Student: The target is a bacterial DUF4258 domain-containing protein.

Target sequence: MAEVLPLNPSPEDMARHVNRLAEDSKNVVITHHARDRMGERRITSRHLMTCLRKGRVIEGPYKAVNGDWRCTMVRAVSGMDITAAIAVNFEDDLIVVTVF

Starting antibody Fv: VH: QVQLPESGPRLVKPSETLSLTCSVSGESISDPFAYWTWIRQHPGKGLEWIGNIDFVGDTDYSPSLKTRLTISIDTSKNQFYLRLNSATAADTAVYYCARYLYGYLGRKGGIDAIDVWGQGTTVTVSS VL: DIVMTQSPLSLPVTPGEPASISCRSSQSLLDENGDNFLDWYLQKPGQSPQLLIYLASNRFSGVPDRFSGSGSGTYFTLKISRVEAEDVGVYYCMQSLKKPYTFGQGTKVEIK

Here is the predicted structure of the unmutated complex.
Amino acid sequence: MAEVLPLNPSPEDMARHVNRLAEDSKNVVITHHARDRMGERRITSRHLMTCLRKGRVIEGPYKAVNGDWRCTMVRAVSGMDITAAIAVNFEDDLIVVTVF
Amino acid sequence: QVQLPESGPRLVKPSETLSLTCSVSGESISDPFAYWTWIRQHPGKGLEWIGNIDFVGDTDYSPSLKTRLTISIDTSKNQFYLRLNSATAADTAVYYCARYLYGYLGRKGGIDAIDVWGQGTTVTVSS
Amino acid sequence: DIVMTQSPLSLPVTPGEPASISCRSSQSLLDENGDNFLDWYLQKPGQSPQLLIYLASNRFSGVPDRFSGSGSGTYFTLKISRVEAEDVGVYYCMQSLKKPYTFGQGTKVEIK
């Protein structure tokens, strides 16, 4: 079943799209900056993937000038909120830009 | 279109605090893709990264300045600030605010560089 | 800290001729994704620096195609295929792989 992002997605539409894409870890690209922030905040790859797979959108979605969709995801994992700023490009790569 | 004017006193006495303001215009400072950055250039010398702050207030400081340095942000005013305590003549420089944009790599030509610089303001530390 | 070393420090040029500037880093600038965190900036006389090349080889928007960057790991090159009068100024490389971010000493390019 193909679940494409609507032209004017709601936060819930974006969350479902991100959650679905994150089930295949090959779709997830973690930027160098995001890896640095994960280390500084003791956020594991497992924490991040749980946020992407089961989290909700708290900011966005909005379309950036370069055509990518951007949003901020959150999920409570192991007693802390994991927050991730992400972009989704036209090839459906999930790009983790930073974590908080 | 994005502009980053620096402002603050041009003359600072030794042992006093050097304080500068960067006013961000043309976009919101609340950008999860940006570090808001201070860089300085000593007379006749090269560039030195001072530190940065993201929109949630997390900072990174140059180790050489860390004990005297505070960078802060006020998202409601679209501004970020530099304070350098206990100024000495060695702090005389042109101070730039700058935007470092995080991109995402390999797919869409993300940037990982300073894409906007302020015009710079000269601060002299002298009695 | 990662030390960035530029060569040459002074580069007199004749308009229309090629020019080349090198930058060496004390550590590899490759990240885990295979990208080199090396940028090139130009500071024209009386101006703030401006971005030319990011991630070793990508021209920033609006930068003329006579500028190109290459290299990987610890050695990088900025080339100008045909120098123009407006290309004078001080060129800096910068690494942003590890904090503190560090610049090369600068290469002053001027018309001879």

Tutor: Every structure and binding outcome here comes from a computer prediction, and none from a laboratory measurement.

Student: Numbering each chain sequentially, with H: for heavy, L: for light and no prefix for the target, what does H:Y104R do in the first trial?

Tutor: It scores far below the starting design. H:Tyr104, in CDR-H3, hydrogen-bonds to Asn66 and lies against Asp68, Ala87, Ile95 and Val97. With arginine, the complex cannot be placed reliably. A flexible, charged side chain is probably a poor substitute for a ring on this largely hydrophobic patch.

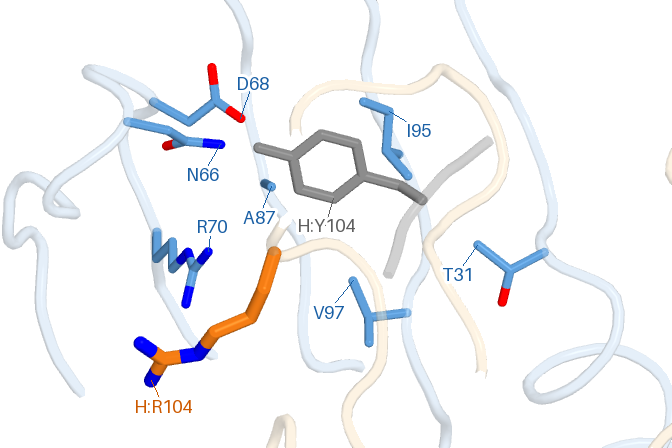
H:Y104R, overlaid on the earlier pose near Asn66, Asp68, Ile95 and Val97, with the old side chain gray, the new one orange and target residues blue. Dashes in these pictures mark polar contacts in a single prediction; the description keeps to bonds found in a majority of the models.

Student: What about L:E32Y, in CDR-L1?

Tutor: The modelled interface deteriorates. L:Glu32 forms a salt bridge with Arg35 and a hydrogen bond with His32, whereas tyrosine only rests against Arg35. L:Asn33 also loses its hydrogen bond to the Ile30 backbone. This helix seems to favor an acidic partner, so the start remains the working design.

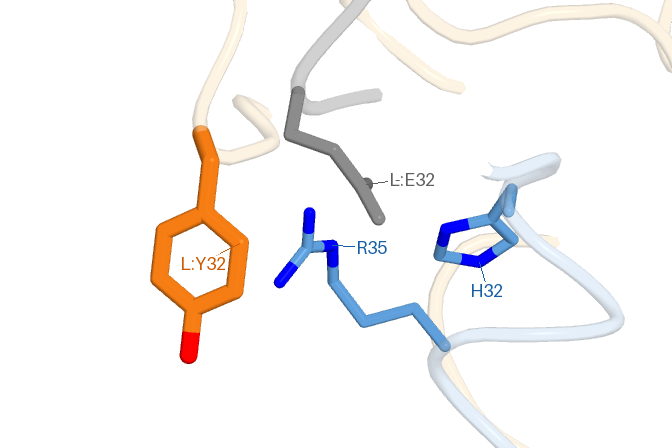
L:E32Y beside His32 and Arg35.

Student: And H:D60Y together with H:Y100R?

Tutor: That pair scores above the start and becomes the working design. H:Asp60, in CDR-H2, pairs with Arg37 but sits near the like charge of Glu40. Tyrosine hydrogen-bonds to both, and H:Asp58 picks up a salt bridge to Arg37. Relieving the repulsion may help. Position H:100 has no persistent target contact either way, but an indirect contribution remains possible.

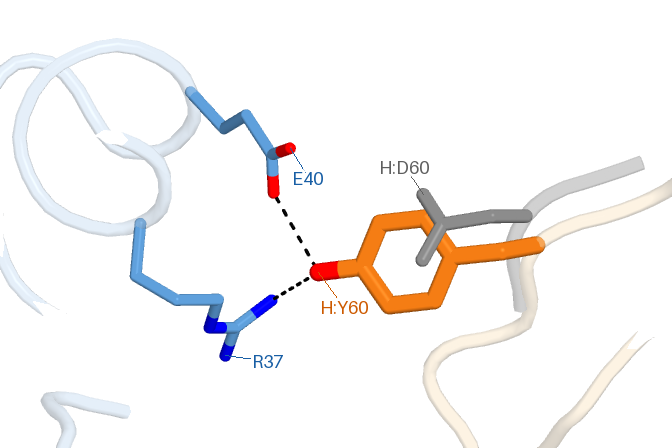
H:D60Y with Arg37 and Glu40.

Student: Staying in CDR-H2, how do H:F55D and H:V56L fare?

Tutor: The modelled interface deteriorates sharply, and neither is kept. Both original residues lean on the target's Phe100. Leucine preserves that contact, while aspartate loses it. I suspect the missing ring at H:55, although the bulkier leucine could share the blame.

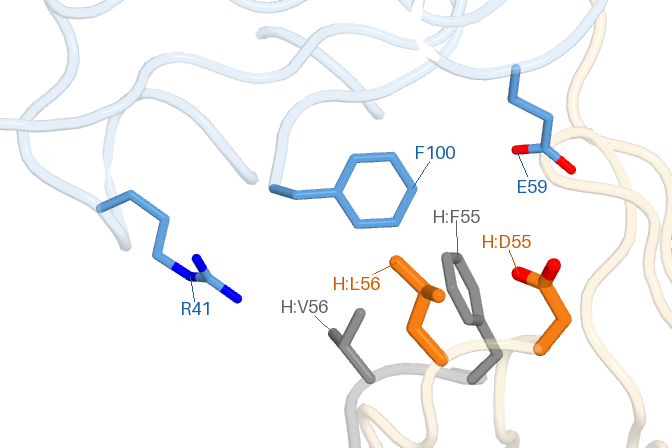
H:F55D and H:V56L near Arg41, Glu59 and Phe100.

Student: Suppose the edits are H:Y60W and H:L105I.

Tutor: The score is about level, so the working design stays. Tryptophan lies against Arg37 and Glu40, keeping the hydrogen bond to Glu40 but not to Arg37. In CDR-H3, isoleucine gives up H:Leu105's contact with Val29. Either these differences matter little or they cancel.

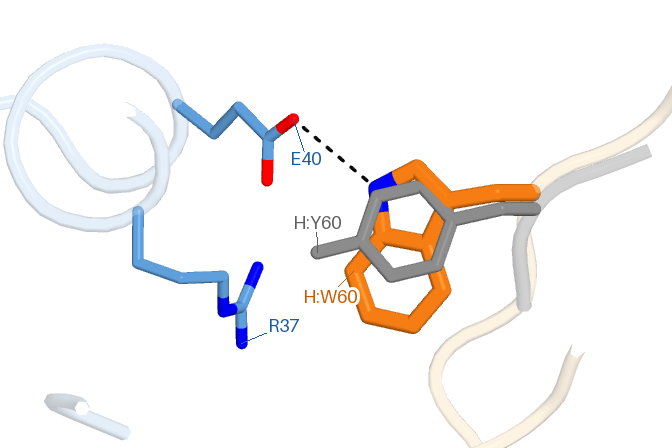
H:Y60W next to Arg37 and Glu40.

Student: What happens with H:F55H and H:G110D?

Tutor: The modelled interface improves, and both edits enter the working design. Histidine keeps a ring against Phe100. H:Gly110, in CDR-H3, only grazes Asn66 and Arg70, while aspartate makes a salt bridge with Arg70. That charge pair is a plausible source of the gain, though it is not tested alone. Contacts shift elsewhere too: H:Tyr35 gains hydrogen bonds to Arg37 and Thr98, and H:Tyr60 loses its bonds to Arg37 and Glu40.

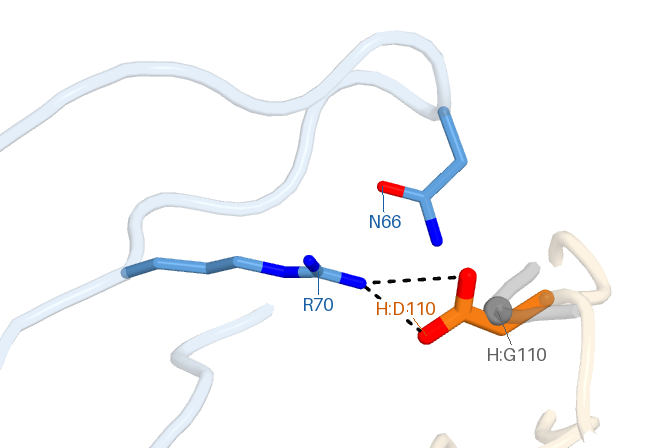
H:G110D with Asn66 and Arg70.

Student: How about H:Y102D with L:L97Y, one in each CDR3?

Tutor: This variant scores far below the working design. H:Asp102 still touches His33, and L:Tyr97 retains leucine's contact and backbone hydrogen bond with His32. Around them, H:Tyr35 lets go of His33 as other residues engage it, and L:Glu32 loses its bond to His32. Replacing a broad ring with a small charge may unsettle this region, but the edits cannot be separated.

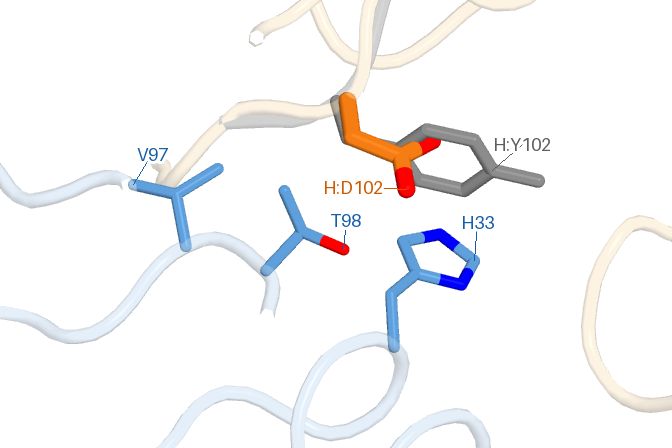
H:Y102D near His33, Val97 and Thr98.

Student: And H:Y102F with L:L97I at those same positions?

Tutor: Here too the modelled interface deteriorates, though less severely. Phenylalanine still meets His33, and isoleucine holds His32 as leucine does. However, H:Tyr35 loses its hydrogen bonds, and H:Asp110 comes near the like-charged Asp68. The missing hydroxyl or isoleucine's branching might shift the loops, but the direct contacts do not explain the drop.

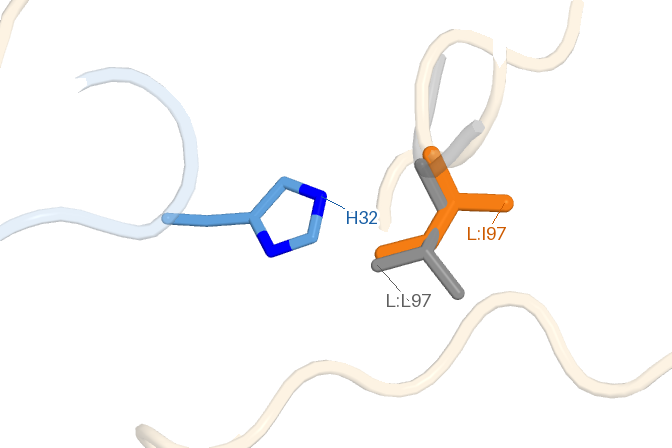
L:L97I beside His32.

Student: What do H:F33L and H:D58Y give?

Tutor: A score below the working design. H:Phe33, in CDR-H1, spans Arg70, Ala85, Ile86 and Val97, while leucine reaches only Val97. At H:58, tyrosine lies along Arg37, Glu40 and Arg41 and bonds to the Glu40 backbone, but sacrifices the salt bridge with Arg37. Either the reduced hydrophobic coverage or the lost charge pair could be responsible.

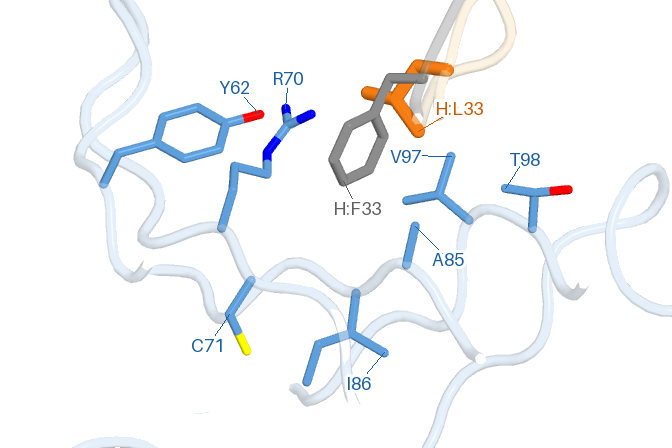
H:F33L among Arg70, Ala85, Ile86 and Val97.

Student: Take H:R107L with L:L97H.

Tutor: The modelled interface is essentially as good as before, and the pair is not adopted. H:Arg107, in CDR-H3, has a salt bridge with Glu91. Leucine instead settles against Asp68, Ala87, Asn89 and Ile95, perhaps trading one kind of contact for another. L:His97 keeps the backbone bond to His32.

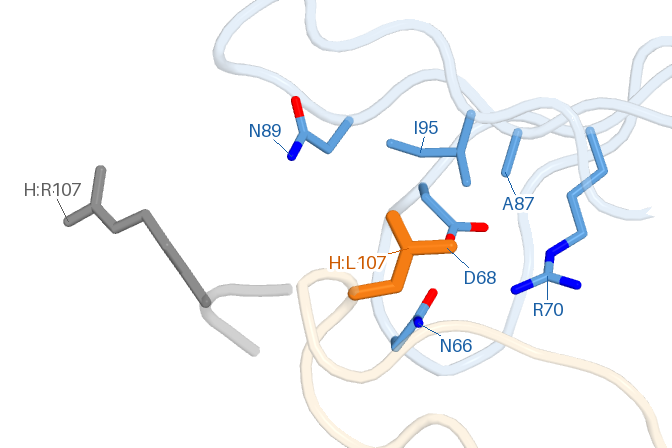
H:R107L near Asp68, Ala87, Asn89 and Ile95, with the old binder overlaid on the new pose.

Student: What if H:R107L comes with H:Y104V instead?

Tutor: That combination scores below the working design. By now H:Tyr104 covers Val29, Thr31 and Ile95, and valine retains only Ile95. H:Leu107 merely brushes Asn66, Asp68 and Asn89. Since that leucine is tolerated in the previous trial, shrinking H:104 is the likelier cause. Being hydrophobic is apparently not enough there.

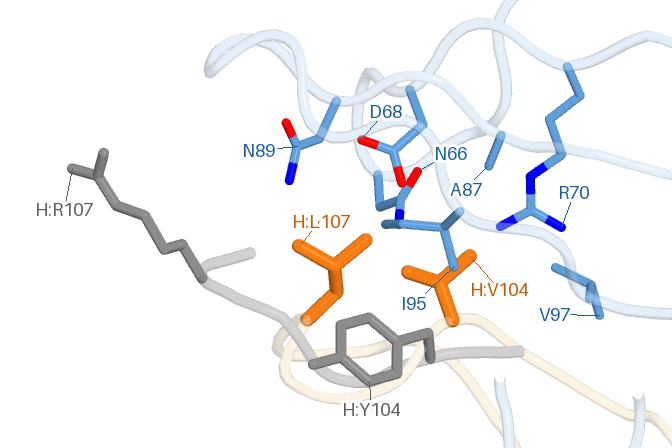
H:Y104V and H:R107L near Asp68, Asn89, Ile95 and Val97.

Student: And L:L97H alone?

Tutor: The score hardly moves, and leucine stays. Histidine makes the same contact and backbone hydrogen bond with His32. That bond needs no particular side chain, which may explain the tolerance. It also suggests that H:R107L is roughly neutral in their joint trial.

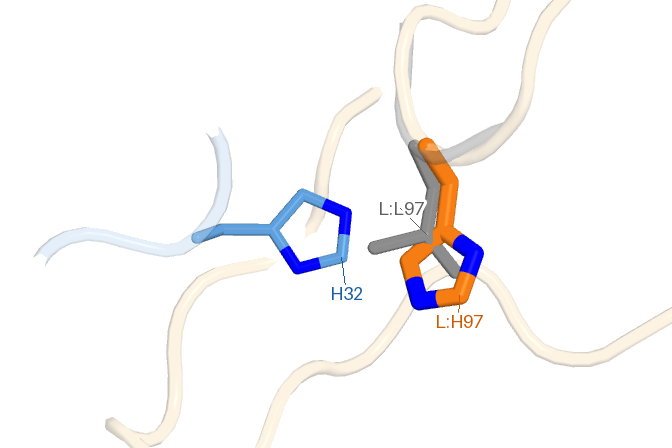
L:L97H against His32.

Student: What follows from H:Y102E plus H:Y104I?

Tutor: The modelled interface deteriorates drastically. The edits remove the tyrosine against His33 and the one over Val29, Thr31 and Ile95. No dependable binding pose emerges, so I cannot describe new contacts. The result fits a need for these rings without showing which matters more.

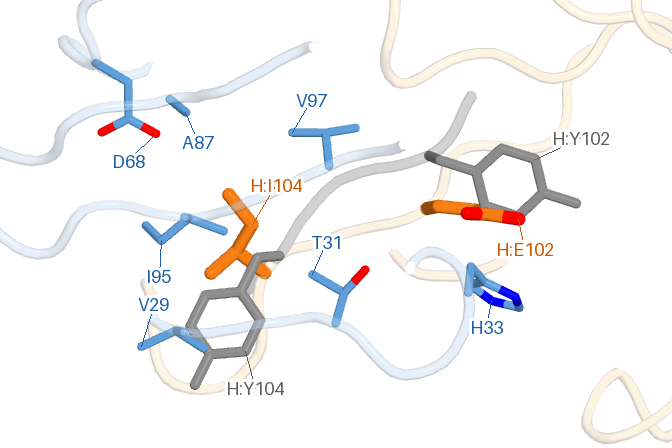
H:Y102E and H:Y104I, shown with Val29, Thr31, His33 and Ile95.

Student: What does H:R107G do by itself?

Tutor: It scores about even with the working design, which is retained. Glycine gives up the Glu91 salt bridge and only skims Asn66 and Asp68. Since the whole side chain can go, that bridge seems to add little, perhaps because it is exposed to water.

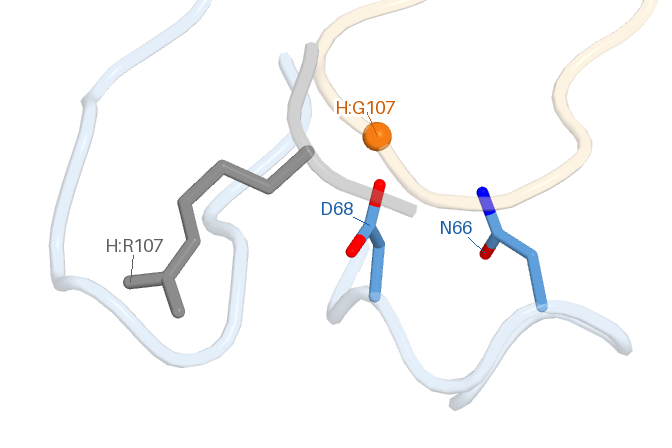
H:R107G near Asn66 and Asp68, with the old binder overlaid on the new pose.

Student: And H:Y35S, in CDR-H1?

Tutor: The modelled interface improves, and serine is carried forward. H:Tyr35 touches His33 and hydrogen-bonds to it, Arg37 and Thr98, whereas serine has no lasting target contact. The contacts do not explain this gain. The bulky ring may crowd its neighbors, but that is conjecture.

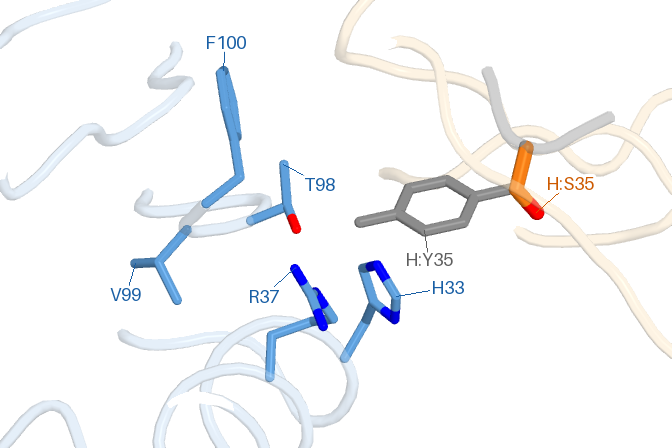
H:Y35S near His33, Arg37 and Thr98.

Student: Which design comes out best overall?

Tutor: This last one, carrying H:Y35S, H:F55H, H:D60Y, H:Y100R and H:G110D. It scores far above the start, and its interface is predicted with confidence.

Final sequence: VH: QVQLPESGPRLVKPSETLSLTCSVSGESISDPFASWTWIRQHPGKGLEWIGNIDHVGDTYYSPSLKTRLTISIDTSKNQFYLRLNSATAADTAVYYCARRLYGYLGRKGDIDAIDVWGQGTTVTVSS VL: DIVMTQSPLSLPVTPGEPASISCRSSQSLLDENGDNFLDWYLQKPGQSPQLLIYLASNRFSGVPDRFSGSGSGTYFTLKISRVEAEDVGVYYCMQSLKKPYTFGQGTKVEIK

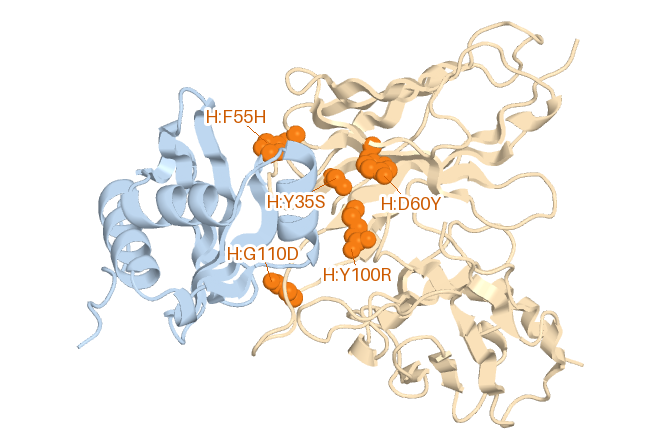
The whole final complex, with the target pale blue, the binder pale orange and side chains that differ from the start as orange spheres.

Student: So what does this target want from a binder?

Tutor: The predictions favor rings over its strands and beside His33: H:Tyr104 on Val29, Thr31 and Ile95, H:Phe33 on Arg70, Ala85, Ile86 and Val97, H:His55 with H:Val56 on Phe100, and H:Tyr102 on His33. They also favor acids facing its arginines: L:Glu32 at Arg35, H:Asp54 and H:Asp58 at Arg37, with the latter also reaching Arg41, and H:Asp110 at Arg70. Much of this evidence comes from paired edits, so individual contributions remain uncertain.

The light chain holds His32, partly through the backbone of L:97, where leucine and histidine serve about equally. H:107 is permissive, and H:35 does better with serine than tyrosine. The predictions argue against swapping the contact rings for charged or smaller aliphatic residues, against removing the acids at L:32 and H:58, and perhaps against an acid near Glu40. Additional hydrogen bonds do not by themselves mean better predicted binding.